# Mutating a minibinder against a DUF177 domain-containing protein

Our target was a DUF177 domain-containing protein from unclassified Eubacteriales.

Target sequence: MIINISDLMKRSNVDSINIDFEDKIDIIEICGKIIKILEPIKVTGIITTDGEIANFIGEATLKFQTECDRCINDYVSTFIMKMEEKFTNDSYSDDETEYYQMNDNKIDFTPVINHNLHMSMPMKFLCSEDCKGIINRGEIDTNEFSPFAKLNKMFKNQGGR

Starting binder sequence: GPFRRYSRDEAIELFDVLRYIFMKYGDLDPEEFKKRFGMSPSGVLENAEIIKEIAKRIRPKSPEDEARLRRLRALVEELERQ

Co-folded model of the target and the binder:
Amino acid sequence: MIINISDLMKRSNVDSINIDFEDKIDIIEICGKIIKILEPIKVTGIITTDGEIANFIGEATLKFQTECDRCINDYVSTFIMKMEEKFTNDSYSDDETEYYQMNDNKIDFTPVINHNLHMSMPMKFLCSEDCKGIINRGEIDTNEFSPFAKLNKMFKNQGGR
Amino acid sequence: GPFRRYSRDEAIELFDVLRYIFMKYGDLDPEEFKKRFGMSPSGVLENAEIIKEIAKRIRPKSPEDEARLRRLRALVEELERQ
């Protein structure tokens, strides 16, 4: 989806623009895994500017189908992803921020959505928390890697020292 | 700055390797996982979060993050040799 923000960038009486669009991305391939997007991805948010840099803050919502990484069965799930990205028309360089390039104040959101999905989707795709390979309260005990919150805690205790 | 610059594409490539090994092997016994990959499954997830930060920035924030990235790149090269 291409969004033209010329009014925001050029007109002093425009402080922000609201974003509400759907982007048709049918399939995402992540590490050889096929993720089928069942409906157009809904993107909502706000774009603001300081006159040189445009800043998007928002979220994307999608419904996807893929194969469970443990039981191999196909399943459907909904994913909501927070997004914050910066855009420039120029070859702008900053030691702290990576920018997407605009083309004459036009933003192509499709690659932005793809990059964010690629890095934000689960590290493992499971049809349910308790899918195959028994998951119980005792997974605090040993050798069970399931729910995200639990894996994040194990990071702090076991992480690649 | 003093640290090596990483592009978004380089960050994505490193992230893809971490996701791949976690997707395929994350259910292994943690000790066996660590023997095979030189880090625990939780270490993979921690490093993946650091790479997400670098994908939004041009450079690592600290010498510790840079050292982590060098070790990750070495791991990738070793796995590709196999």

Nobody measured binding here; every structure and outcome came from a computational prediction.

## Phenylalanine 22 to lysine

The first variant changed the binder's phenylalanine 22 to lysine. In helix 1, that ring rested against the target's Met123 and Lys124. Following the mutation, the predicted complex was less stable, so the starting design remained the parent sequence, the one on which new variants were built.

Lys22 still reached Met123, but not Lys124. The binder shifted, gaining some contacts elsewhere while its Asp16 lost a hydrogen bond to the target's His118. A ring probably suited the greasy parts of Met123 and Lys124 better than a second positive charge did.

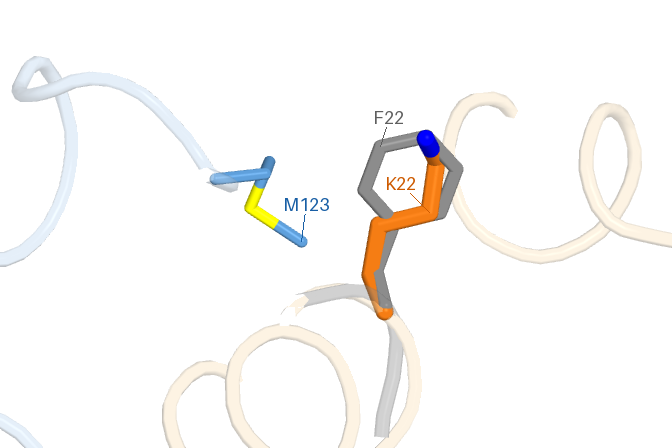
Phenylalanine 22 to lysine beside target Met123, with the old binder laid onto the new pose, the old side chain gray, the new one orange and the target blue. Throughout, dashed lines are the polar contacts of just the one model drawn; only those that persist from model to model count as bonds in the text.

## Proline 30 to threonine

Next came proline 30 to threonine, in binder helix 2, where the proline had no lasting contact with the target. With this mutation made, binding was expected to be comparable, and the parent sequence stayed.

Thr30 did not engage the target either, although the binder moved and its helix 1 met the target's Lys150, Leu151 and Met154. Those extra contacts brought no evident advantage.

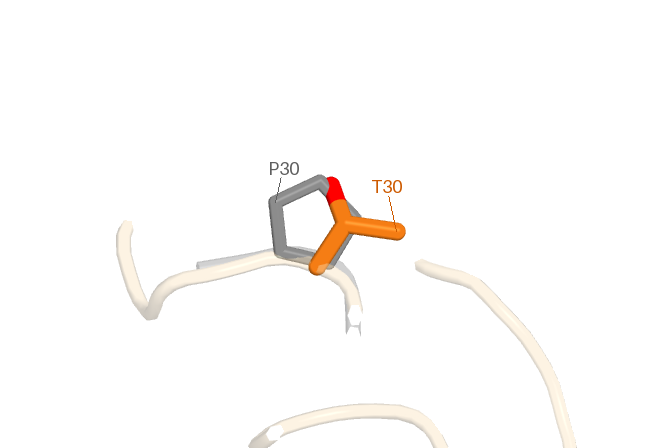
Proline 30 to threonine, with the old binder laid onto the new pose and no target residue near enough to draw.

## Arginine 8 to lysine and proline 41 to phenylalanine

This variant combined arginine 8 to lysine with proline 41 to phenylalanine. Arg8, in binder helix 1, formed a salt bridge with the target's Glu85 and lay against its Glu98, Tyr100 and His115. Pro41, in binder helix 3, had no regular partner. Basically, the pair pushed predicted binding sharply downward and was dropped.

The binder could no longer be placed reliably. Lysine kept the charge but lacked arginine's broad, flat tip, which may have mattered, though the new phenylalanine could equally have disturbed helix 3.

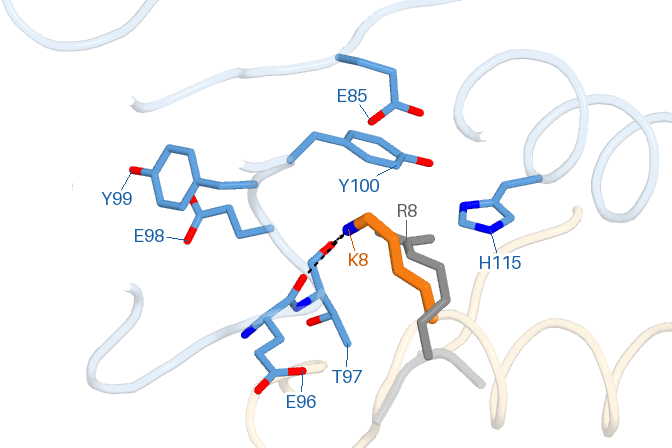
Arginine 8 to lysine, with target residues including Glu85, Glu98, Tyr100 and His115.

## Aspartate 29 to methionine

Aspartate 29 to methionine altered a binder loop residue with no consistent hold on the target. Benchmarked against the parent sequence, the variant ranked about equally for predicted binding and was not kept.

Met29 found no partner either. The pose shifted, bringing binder helix 1 against the target's Met154, Phe155 and Gln158, but contacts with this end of the target again seemed to add little.

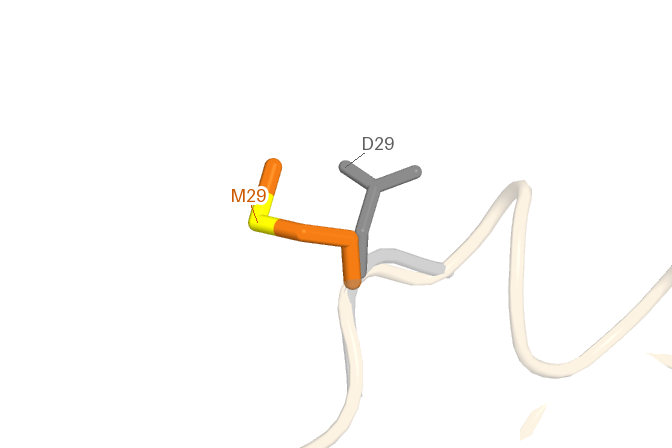
Aspartate 29 to methionine, with the old binder laid onto the new pose and no target residue within drawing range.

## Aspartate 16 to tryptophan

Back in binder helix 1, aspartate 16 to tryptophan replaced a residue that touched the target's Cys31 and His118 and hydrogen-bonded to the histidine. This mutation, when placed in the parent sequence, shifted modelled binding very unfavorably and was discarded.

No dependable arrangement of the complex emerged. The likely trouble was that a bulky ring system had replaced a small hydrogen-bond acceptor at a snug, polar spot.

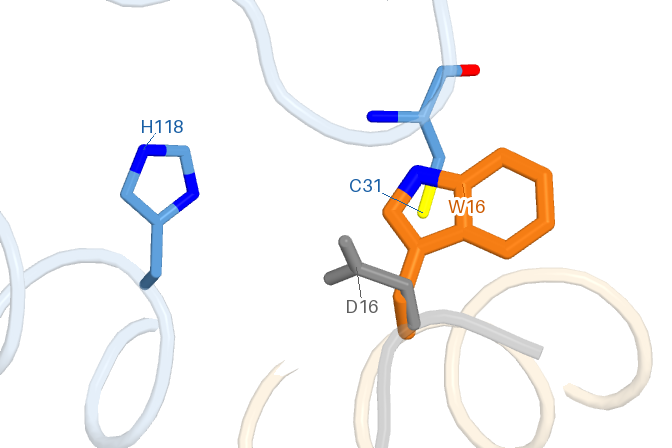
Aspartate 16 to tryptophan beside target Cys31 and His118.

## Serine 42 to aspartate

Serine 42 to aspartate fell in binder helix 3, where the serine made no sustained target contact. Following the mutation, the computed complex was far less stable, and the serine stayed.

Asp42 gained no steady partner, but the binder moved. Its Arg8 traded packing against the target's Glu98 for contacts with neighboring residues, and its Ile58 left the target's Asp95 and Thr97. An added negative charge near this acidic target loop may have been unwelcome, but the contacts did not establish that.

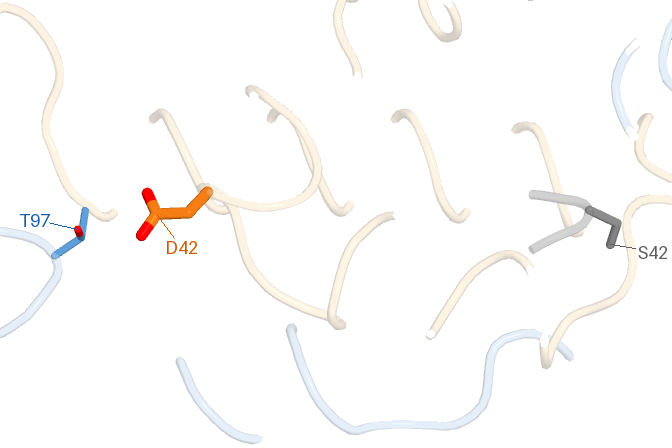
Serine 42 to aspartate near target Thr97, with the old binder laid onto the new pose.

## Glycine 43 to glutamate

One position along came glycine 43 to glutamate, at another binder residue without a lasting target contact. With this mutation made, binding was predicted to be better, and Glu43 became part of the parent sequence.

The glutamate itself did not hold the target, but the pose adjusted and the binder's Arg59 settled against the target's Asp95. Replacing flexible glycine with a helix-friendly residue plausibly steadied helix 3, which would make the benefit indirect.

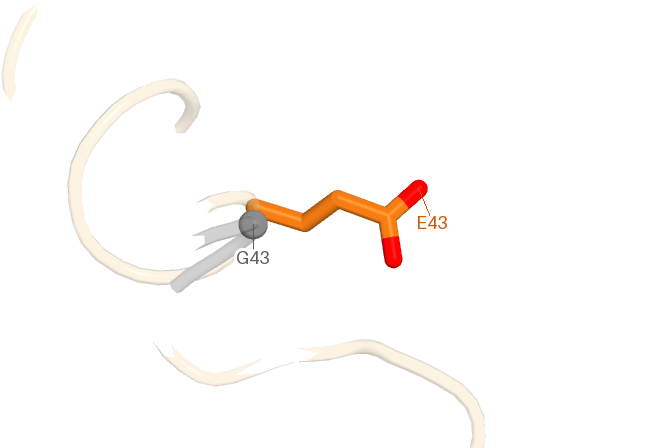
Glycine 43 to glutamate, with the old binder laid onto the new pose and no target residue close enough to show.

## Leucine 45 to aspartate and asparagine 47 to arginine

Also in binder helix 3, leucine 45 to aspartate arrived with asparagine 47 to arginine. The leucine leaned on the target's Met123, while the asparagine had no regular contact. Basically, these mutations drove predicted binding far downward, and neither was retained.

The binder's placement became uncertain. Putting a charge against a hydrophobic methionine was the natural suspect, though the arginine's share could not be separated out.

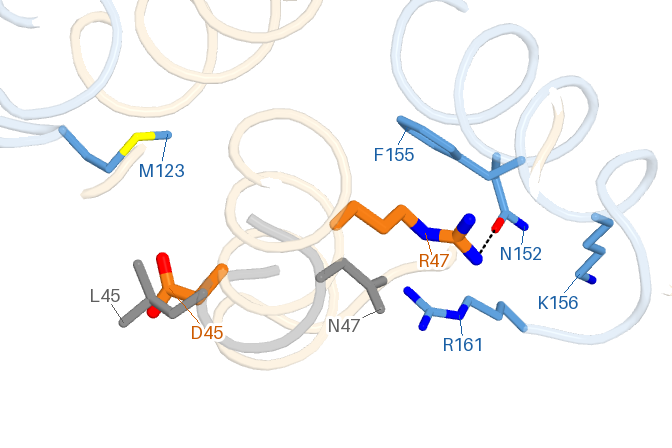
Leucine 45 to aspartate and asparagine 47 to arginine, with target Met123, Asn152, Phe155, Lys156 and Arg161.

## Leucine 18 to phenylalanine and arginine 36 to glutamine

Leucine 18 to phenylalanine, in binder helix 1, was paired with arginine 36 to glutamine, in helix 2. The leucine only grazed the target's Met123, and the arginine just brushed its Ile140. Benchmarked against the parent sequence, this variant ranked far lower for predicted binding and was set aside.

There was no trustworthy pose to inspect. The larger ring might have crowded the binder's core, or the lost charge might have mattered; neither mutation was tested alone.

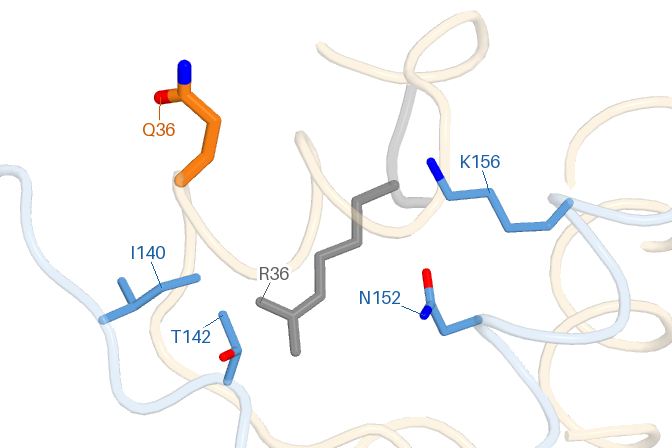
Arginine 36 to glutamine, with the variant laid onto the earlier pose near target Ile140, Thr142, Asn152 and Lys156.

## Phenylalanine 37 to glutamine

Phenylalanine 37 to glutamine removed a ring in binder helix 2 that had no persistent target contact. When placed in the parent sequence, it shifted computed binding very unfavorably, so the ring stayed.

The prediction gave no convincing complex, and target contacts did not explain why. Perhaps the phenylalanine had helped hold the binder's own helices together.

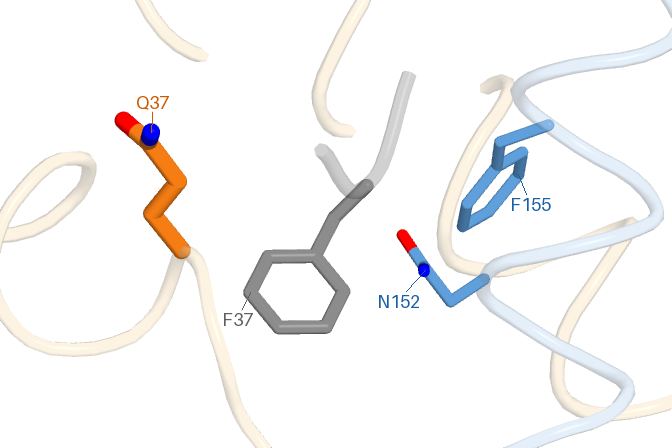
Phenylalanine 37 to glutamine, with the variant laid onto the earlier pose near target Asn152 and Phe155.

## Arginine 36 to lysine

Arginine 36 to lysine revisited the binder residue that skimmed the target's Ile140. Following this mutation, the modelled complex was about equally stable, and the parent sequence was unchanged.

Lys36 had no lasting target contact, so that faint touch was apparently dispensable. Both side chains were positive, which left the role of the charge open.

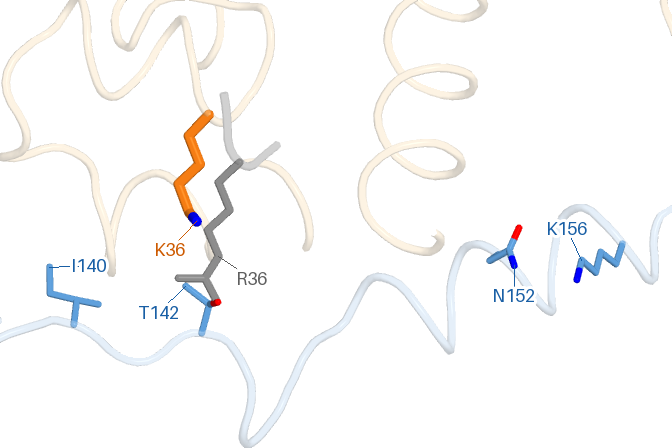
Arginine 36 to lysine, with target Ile140, Thr142, Asn152 and Lys156.

## Valine 17 to isoleucine and lysine 56 to aspartate

Here valine 17 to isoleucine accompanied lysine 56 to aspartate. Val17, in binder helix 1, sat against the target's Phe148. Lys56, in binder helix 3, hydrogen-bonded to the backbone of the target's Glu84, while its own backbone bonded to that of the target's Glu98. With both mutations made, binding was expected to be much poorer, and neither went forward.

Ile17 met the target's Leu151 instead, and Asp56 lost those hydrogen bonds, scarcely reaching the target's Met119. A short, negative side chain probably suited this acidic patch badly, although the isoleucine could have contributed.

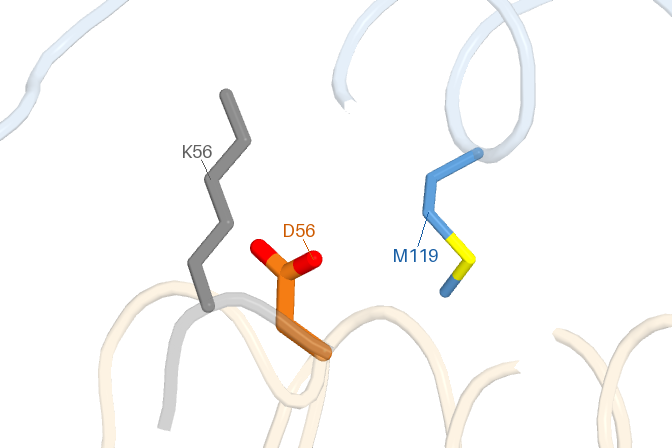
Lysine 56 to aspartate near target Met119, with the old binder laid onto the new pose.

## Phenylalanine 22 to lysine, alongside Glu43

Phenylalanine 22 to lysine then came up again, now in the binder carrying Glu43. The ring still lay against the target's Met123 and Lys124. Basically, the mutation sent predicted binding steeply downward and was rejected.

This time the binder had no reliable position at all. Losses in both backgrounds supported the idea that this site preferred a hydrophobic ring to a positive charge.

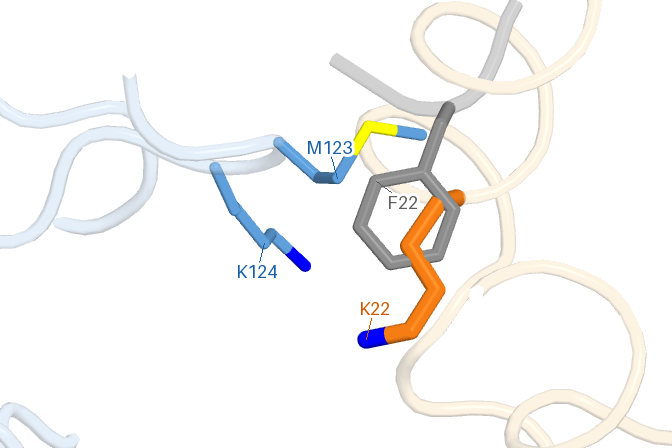
Phenylalanine 22 to lysine beside target Met123 and Lys124.

## Aspartate 16 to glutamate and isoleucine 58 to glycine

This variant joined aspartate 16 to glutamate with isoleucine 58 to glycine. The binder's Asp16 touched the target's Cys31 and hydrogen-bonded to its His118, while Ile58, in a binder loop, by now had no steady partner. Benchmarked against the parent sequence, the variant ranked far higher for predicted binding, and both mutations were carried forward.

Glu16 kept the Cys31 contact and the His118 hydrogen bond, and Gly58 lightly touched the target's Glu98. The binder's Arg5 took over a salt bridge to Glu98 from its Arg8, its Ala55 met the target's Met119, and its Arg59 stopped packing against the target's Asp95. Unlike tryptophan, glutamate preserved the acidic group, perhaps with a more comfortable reach, while glycine may have relaxed the loop. Neither could be credited alone.

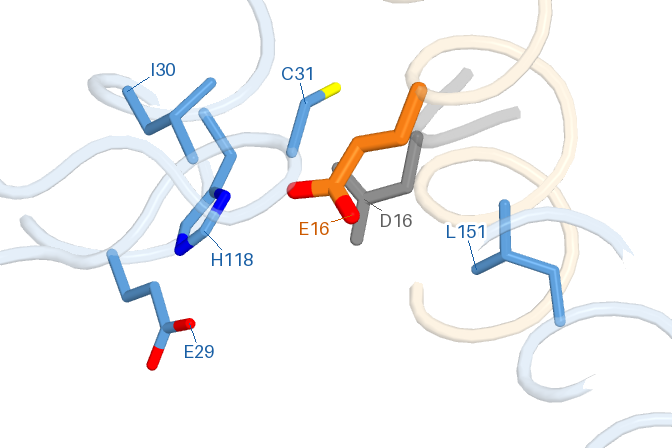
Aspartate 16 to glutamate, with target Glu29, Ile30, Cys31, His118 and Leu151.

## Tyrosine 20 to arginine and lysine 52 to tryptophan

Tyrosine 20 to arginine, in binder helix 1, came with lysine 52 to tryptophan, in helix 3. The tyrosine rested on the target's Cys31 and the lysine on its Met119. The pair, when placed in the parent sequence, shifted predicted binding very unfavorably and was not adopted.

Arg20 still touched Cys31, and Trp52 spread across the target's His115, Asn116 and Met119. But the binder moved: although its Asp9 gained a hydrogen bond to His115, its Phe22 and Met23 lost their hold on the target's Lys124, and its Ala55 left Met119. Tryptophan's bulk may have levered the binder out of position, though the arginine could not be excluded.

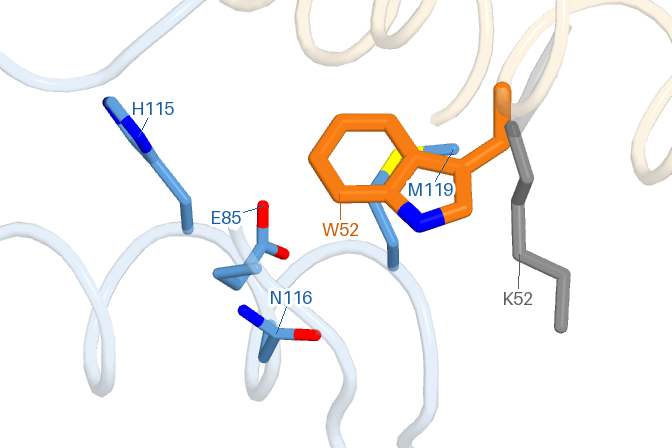
Lysine 52 to tryptophan near target Glu85, His115, Asn116 and Met119, with the old binder laid onto the new pose.

## What the target wanted from a binder

The best design carried glycine 43 to glutamate, aspartate 16 to glutamate and isoleucine 58 to glycine. Its predicted binding was far better than the starting design's, and its interface was confidently modelled.

Final binder sequence: GPFRRYSRDEAIELFEVLRYIFMKYGDLDPEEFKKRFGMSPSEVLENAEIIKEIAKRGRPKSPEDEARLRRLRALVEELERQ

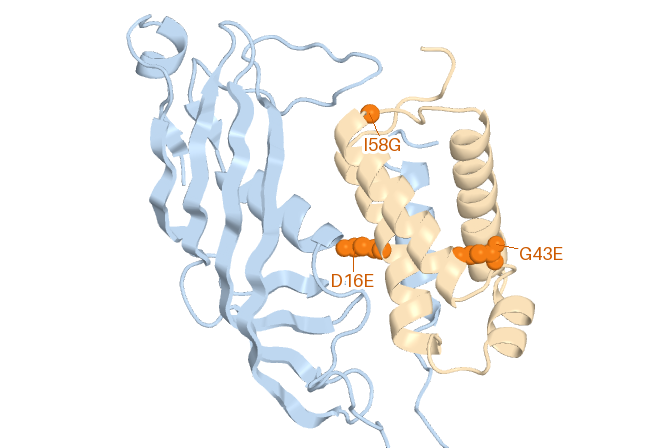
The whole final complex, with the target pale blue, the binder pale orange and the side chains that differ from the start as orange spheres.

So what did the predictions favor? At the center was a hydrophobic surface over the target's Met119 and Met123, supplied by the binder's Ile12, Phe15, Phe22, Leu45, Ala48 and Ala55, with Lys52 alongside. The binder's Arg19, never mutated, hydrogen-bonded to the target backbone at His118, Met121 and Pro122, and an acidic residue at binder position 16 bonded to His118.

Around that center, the predictions favored complementary charges. The binder's Arg5, Arg8, Lys56, Arg57 and Arg59 met the acidic patch formed by the target's Glu85, Asp95, Glu96 and Glu98, while the binder's Asp27 paired with the target's Arg70 and Lys124. Glutamate at binder position 43 seemed to help indirectly, and glutamate at 16 was favored together with glycine at 58.

On the binder, the predictions argued against lysine at 22, tryptophan at 16, aspartate at 42 and glutamine at 37, even though those last two positions had no steady target contact. Less certainly, because the mutations came in pairs, they argued against replacing Arg8, putting an acid at 45 or 56, or adding bulk at 18 or 52.